Client: The target is a DUF3291 domain-containing protein from Streptomyces.

Target sequence: MPTLPWLPGADRSAAAPAGATGPPLVMASRLELRSLWSVPRFLLLSLVVLRQVRRSPGLIGTSLRAEPLKRTFWTLSAWRDQEALNTFDRTDPHARHVRRLGPGMRGSAFVFWSTERDQLPVTWDEARQRLDEQVNKETQGT

Starting nanobody, numbered sequentially along the chain: EVQLVESGGGVVQPGGSLRLSCVASRIVSMFSTRAWYRQTPGNQRDWLATIEFFGNAKYADSVKGRFTVSRDNAKNTVYLQMNSLRPEDTALYYCRDGGGQYWGQGTLVTVSS

The predicted pose of the binder on its target:
């Protein structure tokens, strides 16, 4: 089960940088593809996106986990603030790849929380637990 | 600042259709799962539909086949297309953002002849 260990980003310093608008924001996601045939293309596009994200202003760090035989992929990233994450998400090539991947996606889950820089990196156990909790809340009407 | 605003409610005859909209502000993540709920007086809110970022949706059995949820991520907007409306669909309809746990103020749908 391949896991890309925590890779520091451009904004990895323990000290808060100038221009931060709040505490660090963590995003975790679980992405599921419809078909095993989509897995090789998804992995190749993920390498392009990884190169982009590592250069993105405000990234503190990132990690990826892949379960290719289950067509399931996990992302974890920590950002200076919500604005930094939103800027990355709308910037090409990531934005273009997200649009292209849509028809092949069976489902997704995203969760967000604030933390302290000295609490990073977040463990995958915590990230998965928070994703499960978020999905449960979304289906139980709370 | 208001996080979610529903619109499109109104009065409609049985068998009619309405399309509800829910616009999210810039502080609400565009990646969050969105959901529609409804509430009648004296009852808890009932879940109707959920749509995740890539457009895959789930529906409560009570509305499956009649209601369709969709989203326009560029506008940070989610829609509920309601067809074949019945008097029991009369309710206050709410939009929810799962990431920030925000609720809108609701839009009233009345199905009456």
């Amino acid at each position: 089960m391949p896991t890309l260990p925590w890779l520091p980003g451009a904004d990895r310093s323990a000290a808060a940088p100038a221009g931060a608008t709040g505490p660090p924001l963590v995003m975790a996601s679980r992405l599921e593809l419809r078909s095993l045939w989509s897995v090789p293309r998804f992995l190749l596009l993920s390498l392009v996106v990884l190169r982009q994200v590592r250069r993105s202003p405000g990234l503190i760090g990132t990690s990826l986990r892949a379960e290719p035989l289950k067509r399931t992929f996990w992302t974890l990233s920590a950002w200076r603030d919500q604005e930094a994450l939103n800027t990355f998400d709308r910037t090409d090539p990531h934005a273009r790849h997200v649009r292209r991947l849509g028809p092949g996606m069976r489902g997704s889950a995203f969760v967000f929380w604030s933390t302290e820089r000295d609490q990073l990196p977040v463990t995958w156990d915590e990230a998965r637990q928070r994703l499960d909790e978020q999905v449960n809340k979304e289906t139980q009407g709370t | 600042e208001v996080q979610l605003v529903e619109s499109g409610g109104g009065v409609v005859q049985p068998g009619g259709s309405l399309r509800l909209s829910c616009v999210a502000s810039r502080i609400v993540s565009m990646f969050s799962t969105r959901a529609w709920y409804r509430q009648t007086p004296g009852n808890q809110r009932d879940w109707l539909a959920t749509i995740e970022f890539f457009g895959n949706a789930k529906y409560a059995d009570s509305v499956k086949g009649r209601f369709t949820v969709s989203r326009d991520n560029a506008k940070n907007t989610v829609y509920l297309q309601m067809n074949s409306l019945r008097p029991e669909d009369t309710a206050l309809y709410y939009c929810r953002d799962g990431g920030g746990q925000y609720w809108g103020q609701g839009t009233l749908v009345t199905v009456s002849s």

Consultant: All structures and outcomes here come from computation, and none from experiment.

Client: The binder's Asn56, in CDR2, hydrogen-bonds to the target's Arg34 and the backbone of Met105 and Arg106. Is the Asn56Gln variant a weaker or stronger partner?

Consultant: Apparently neither, in the predictions, so Asn stays. Gln keeps the bond to Met105 and rests against Arg106, but loses Arg34. The longer amide seems to rearrange contacts without adding grip.

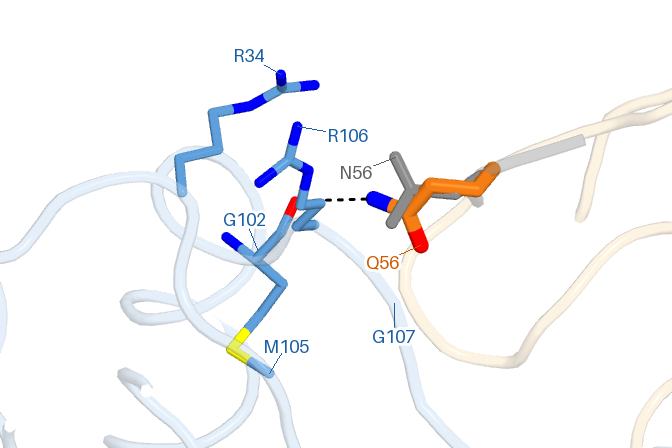
Asn56Gln near the target's Arg34, Met105 and Arg106, with the old side chain gray, the new one orange and target residues blue. Each close-up shows one of several predicted models, with close polar atoms joined by dashes; the description keeps to bonds found in a majority of the models.

Client: In CDR1, Ser29 touches the target's Phe112, and Phe31 lies against its Asp89 and Phe110. Is the variant with Ser29Phe and Phe31Met a stronger binder?

Consultant: Yes, it is predicted to be stronger and becomes the best design so far. Phe29 reaches the target's Leu25, Gln82, Leu85 and Phe112, while Met31 adds Met27 and Phe112 to its predecessor's contacts. Fuller coverage of this largely hydrophobic patch probably helps, though this variant cannot divide the credit.

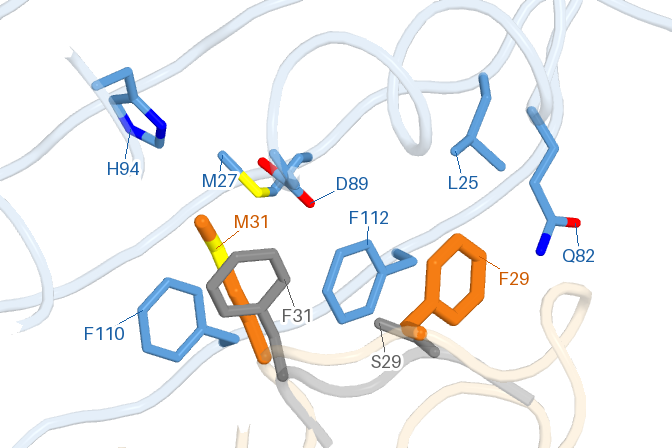
Ser29Phe and Phe31Met with the target's Leu25, Met27, Gln82, Asp89, Phe110 and Phe112.

Client: In that design, the binder's Asn56 only grazes the target's Arg34 and Met105 to Gly107. Does Asn56Thr improve affinity?

Consultant: No, predicted affinity drops. Thr bonds to the target's Arg106 backbone, but the binder's distant CDR1 loses links to Glu83 and Gln82 while gaining others. The local contacts don't explain the drop.

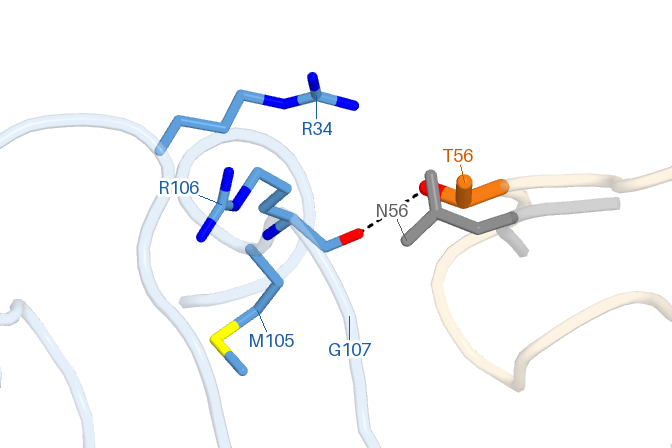
Asn56Thr beside the target's Arg34, Met105, Arg106 and Gly107.

Client: Arg26, in CDR1, forms a salt bridge with the target's Glu83 and a backbone bond to Asn86, and sits near Arg90. Does Arg26Tyr make a weaker or stronger partner?

Consultant: Stronger, the models suggest, and it is carried forward. Tyr keeps the backbone bond, lies against the target's Asn86 and Arg90, and hydrogen-bonds to Thr87. Replacing repulsion between two arginines with ring packing likely outweighs the lost salt bridge.

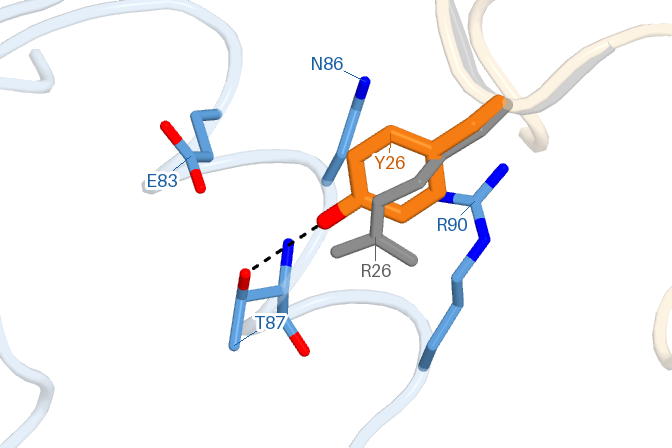
Arg26Tyr with the target's Glu83, Asn86, Thr87 and Arg90.

Client: Next come Tyr26Arg, where the ring meets that helix, and Thr33Asp, where CDR1 touches and hydrogen-bonds to the target's Glu138. Is this variant a stronger binder?

Consultant: No, it is predicted to be far weaker, and the binder shifts position. Arg26 makes only a backbone bond to the target's Arg90, and Asp33 puts negative charge beside Glu138. Lost ring packing and charge repulsion may both contribute.

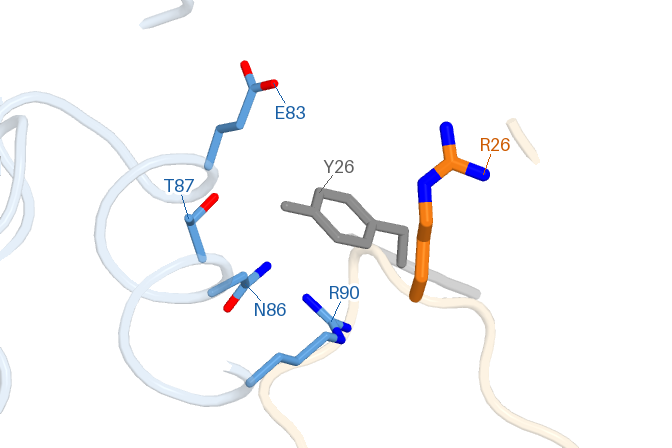
Tyr26Arg, one of the two mutations, near the target's Glu83, Asn86, Thr87 and Arg90.

Client: The binder's Phe29 sits among the target's Leu25, Gln82, Leu85 and Phe112. Does Phe29Glu improve affinity?

Consultant: No, predicted affinity falls sharply. Glu merely brushes Gln82 and Phe112, and the binder's Tyr26 loses its hold on the target's Arg90 and a bond to Thr87. A carboxylate is costly to strip of water, and this greasy site probably offers nothing in return.

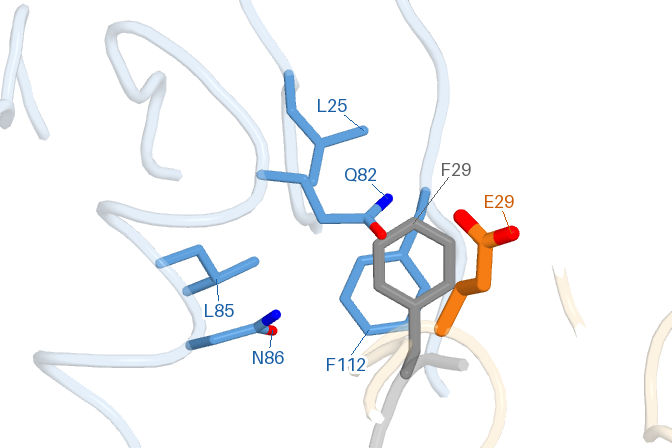
Phe29Glu among the target's Leu25, Gln82, Leu85, Asn86 and Phe112.

Client: The binder's Tyr26 engages the target's Asn86, Thr87 and Arg90. Is the Tyr26Glu variant a weaker or stronger partner?

Consultant: Weaker, by the predictions. Glu forms a salt bridge with Arg90, and its backbone bonds to the target's Gln82 and Asn86. An exposed charge pair apparently cannot replace the ring's packing and the bonds to Thr87.

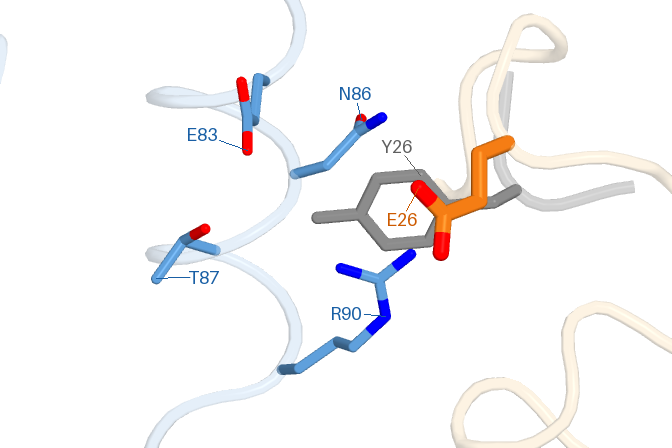
Tyr26Glu beside the target's Glu83, Asn86, Thr87 and Arg90.

Client: Phe29Ser restores the starting residue where the ring touches the target's Leu25, Gln82, Leu85 and Phe112. Is that a stronger binder?

Consultant: No, it is modelled as weaker. Ser reaches only Phe112, and the binder's Ile27 loses its backbone bond to Gln82. Since Met31 is still present, this isolates a contribution from Phe29, probably through filling the site.

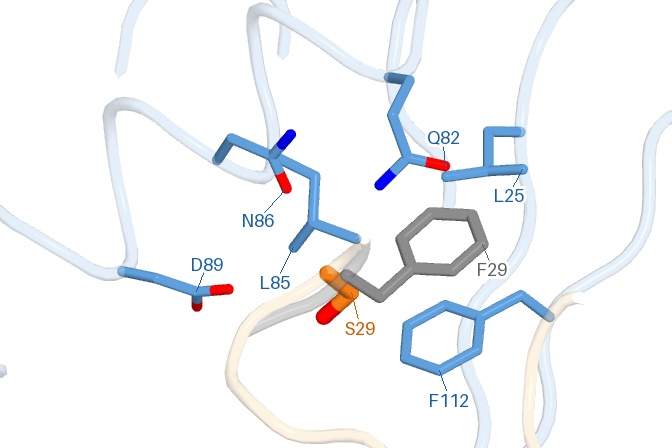
Phe29Ser with the target's Leu25, Gln82, Leu85 and Phe112.

Client: Does Tyr26Gln, at the binder's contact with the target's Asn86, Thr87 and Arg90, improve affinity?

Consultant: No, computed affinity drops. Gln retains just the backbone bond to Asn86. Being neutral like Tyr, it suggests that avoiding repulsion is not enough and that Tyr's own contacts matter.

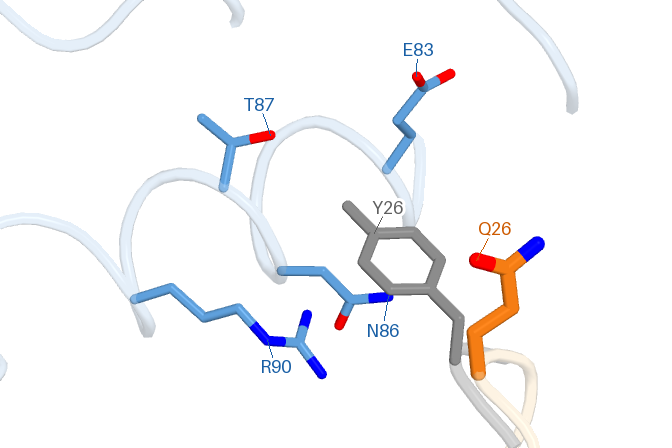
Tyr26Gln near the target's Glu83, Asn86, Thr87 and Arg90.

Client: Phe29Tyr adds a hydroxyl to the ring lying against the target's Leu25, Gln82, Leu85 and Phe112. Weaker or stronger?

Consultant: Weaker, it appears from the models. Tyr touches the same residues, but its hydroxyl finds no partner, and the binder's Tyr26 loses contact with the target's Arg90 and a bond to Thr87. Accommodating the hydroxyl may nudge the loop.

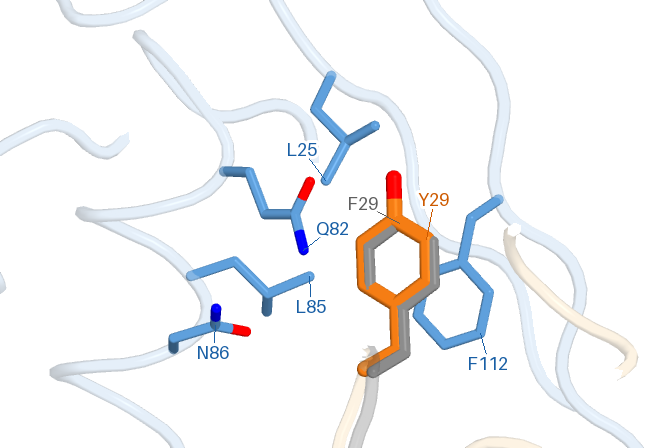
Phe29Tyr among the target's Leu25, Gln82, Leu85, Asn86 and Phe112.

Client: Gly98, in CDR3, makes a backbone hydrogen bond to the target's Gln134. Is the Gly98Tyr variant a stronger binder?

Consultant: Yes, it is predicted to be stronger, and is now the best design so far. Tyr keeps that bond and settles against the target's Lys137 and Glu138. Their side chains have hydrocarbon stems, which likely give the ring a surface that glycine leaves unused.

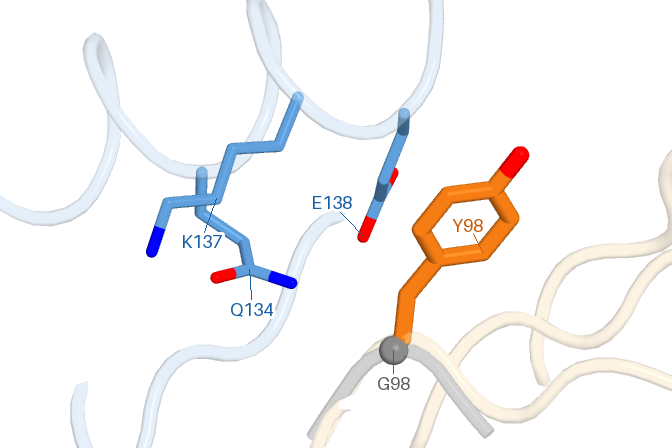
Gly98Tyr beside the target's Gln134, Lys137 and Glu138.

Client: Phe53, in CDR2, rests on the target's Val98 and Phe110. Does Phe53Ser improve affinity?

Consultant: No, predicted affinity drops steeply. Ser hydrogen-bonds to the target's Ser108 but abandons both hydrophobic contacts, and the binder's CDR1 contacts rearrange. A small polar group seems a poor exchange for covering that surface.

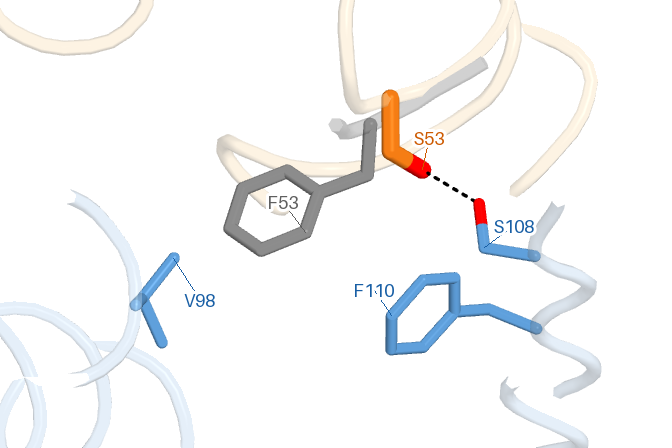
Phe53Ser with the target's Val98, Ser108 and Phe110.

Client: Now Phe29Ser, at the site around the target's Leu25 and Phe112, comes with Glu52Asp in CDR2, where Glu touches the target's Gly107 and bonds to Ser108. Weaker or stronger as a partner?

Consultant: Weaker, the predictions say. Asp52 keeps the Ser108 bonds but misses Gly107, while Ser29 again reaches only Phe112. Phe29Ser alone is unfavorable in the earlier design and could account for this, leaving the effect of Asp52 uncertain.

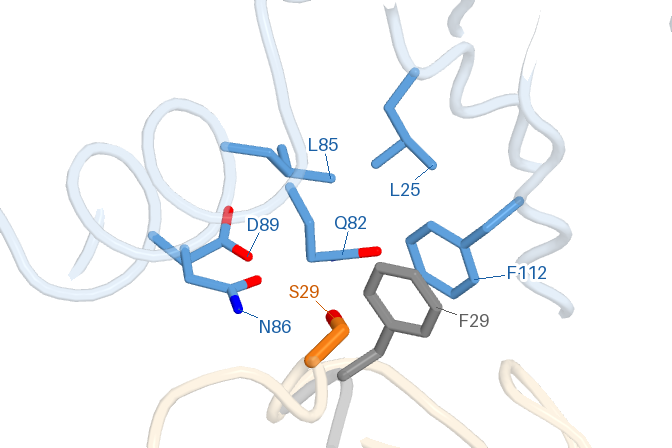
Phe29Ser, one of the two mutations, near the target's Leu25, Gln82, Leu85 and Phe112.

Client: Phe29Val alters that same site, and Gln101Ala shortens a CDR3 residue that skims the target's Gln134 and Lys137. Is the pair a stronger binder?

Consultant: No, it is predicted to be weaker. Val29 touches the target's Gln82, Leu85 and Phe112 but not Leu25, and Ala101 makes no lasting contact. The binder's Tyr98 also loses the target's Lys137. Val may be too short, though either mutation could contribute.

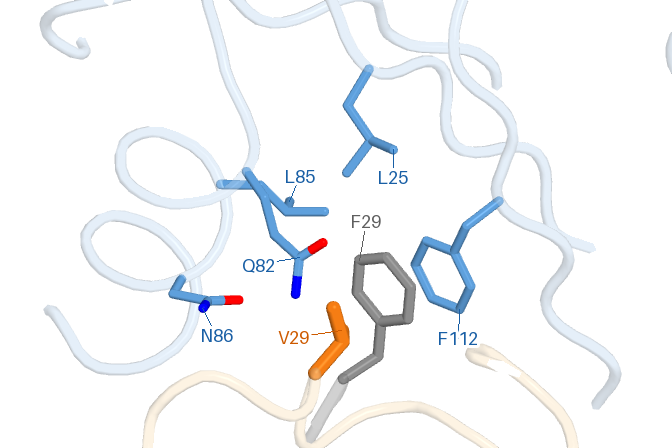
Phe29Val, one of the two mutations, among the target's Leu25, Gln82, Leu85 and Phe112.

Client: The binder's Met31 touches the target's Met27, Asp89 and Phe110. Does Met31Trp improve affinity?

Consultant: No, modelled affinity drops. Trp adds contacts with the target's His94 and Phe112 and a hydrogen bond to Asp89, while the binder's Phe54 loses the target's Val98. The rigid bulk might disturb the fit nearby, but the contacts don't clearly explain the loss.

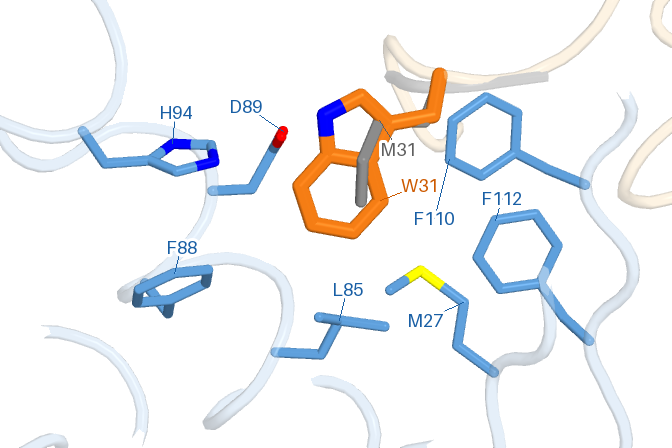
Met31Trp with the target's Met27, Asp89, His94, Phe110 and Phe112.

Client: Take Phe29Val alone, replacing the ring that spans the target's Leu25, Gln82, Leu85 and Phe112. Weaker or stronger?

Consultant: Far weaker, as predicted here. Val holds only Gln82 and Phe112, so hydrophobic character without reach seems insufficient. The loss is larger than with Gln101Ala alongside, a difference the contacts don't readily explain.

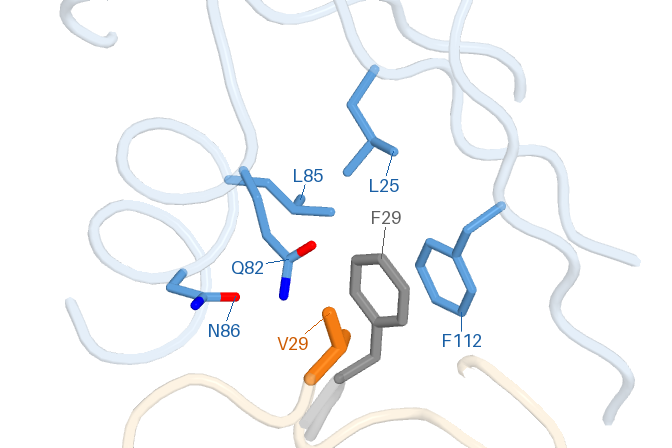
Phe29Val beside the target's Leu25, Gln82, Leu85, Asn86 and Phe112.

Client: Phe29His sets a different ring against those same target residues. Is it a stronger binder?

Consultant: No, it is computed to be much weaker. His keeps Leu25, Gln82 and Phe112 but misses Leu85, and the binder's Tyr26 slips off the target's Arg90. A smaller, more polar ring probably suits this hydrophobic site poorly.

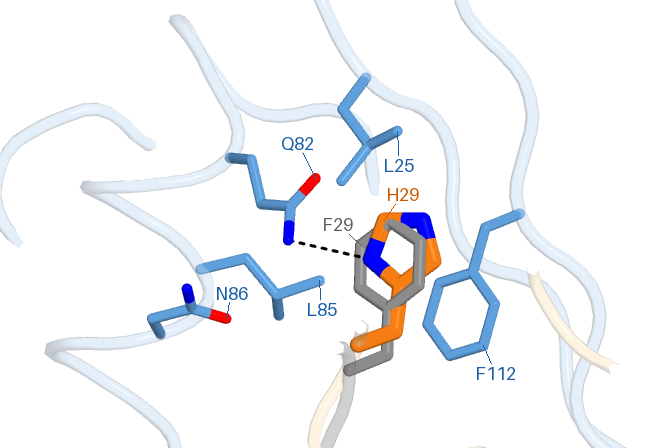
Phe29His among the target's Leu25, Gln82, Leu85, Asn86 and Phe112.

Client: The binder's Ile27 bonds through its backbone to the target's Gln82, and Phe53 lies on the target's Val98 and Phe110. Do Ile27Leu and Phe53Arg together improve affinity?

Consultant: No, predicted affinity is about steady, so neither is kept. Leu27 preserves the backbone bond. Arg53 gives up Val98, but still leans on Phe110 and forms a salt bridge with the target's Asp89. Its long side chain may compensate in a way Ser cannot, although its effect isn't isolated.

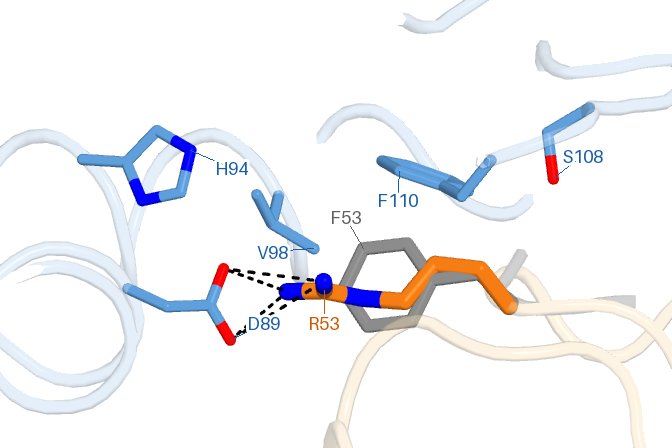
Phe53Arg, one of the two mutations, near the target's Asp89, Val98 and Phe110.

Client: Which design is best overall?

Consultant: The one carrying Arg26Tyr, Ser29Phe, Phe31Met and Gly98Tyr. It is predicted to bind far better than the starting design, with a confidently modelled interface.

Its sequence is: EVQLVESGGGVVQPGGSLRLSCVASYIVFMMSTRAWYRQTPGNQRDWLATIEFFGNAKYADSVKGRFTVSRDNAKNTVYLQMNSLRPEDTALYYCRDYGGQYWGQGTLVTVSS

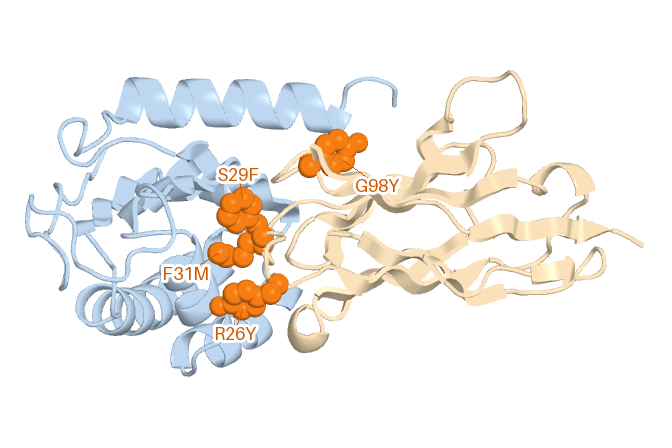
The final complex, with the target pale blue, the binder pale orange and side chains that differ from the start as orange spheres.

Client: What does this target want from a binder?

Consultant: The predictions favor broad packing by well-fitted aromatic side chains. In CDR1, they favor Phe29 in the site formed by the target's Leu25, Gln82, Leu85 and Phe112, where every smaller, more polar or charged alternative tried does worse. They also favor Tyr26 against the target's Asn86 and Arg90, and flexible Met31 over bulky Trp beside its Met27 and Phe110.

In CDR2, position 53 seems to need a large side chain reaching the target's Phe110, with Phe retained and Arg possibly tolerated. The unvaried Phe54 covers the target's Leu31, Val98 and Met105, while the binder's Glu52 and Asn56 hydrogen-bond around the target's Arg106 and Ser108. In CDR3, Tyr98 is favored against the target's Lys137 and Glu138.

The models argue against Thr at binder position 56 and, less certainly, against replacing Thr33 with an acid beside the target's Glu138. They also warn against assuming that a new salt bridge or hydrogen bond will repay the loss of a well-seated ring.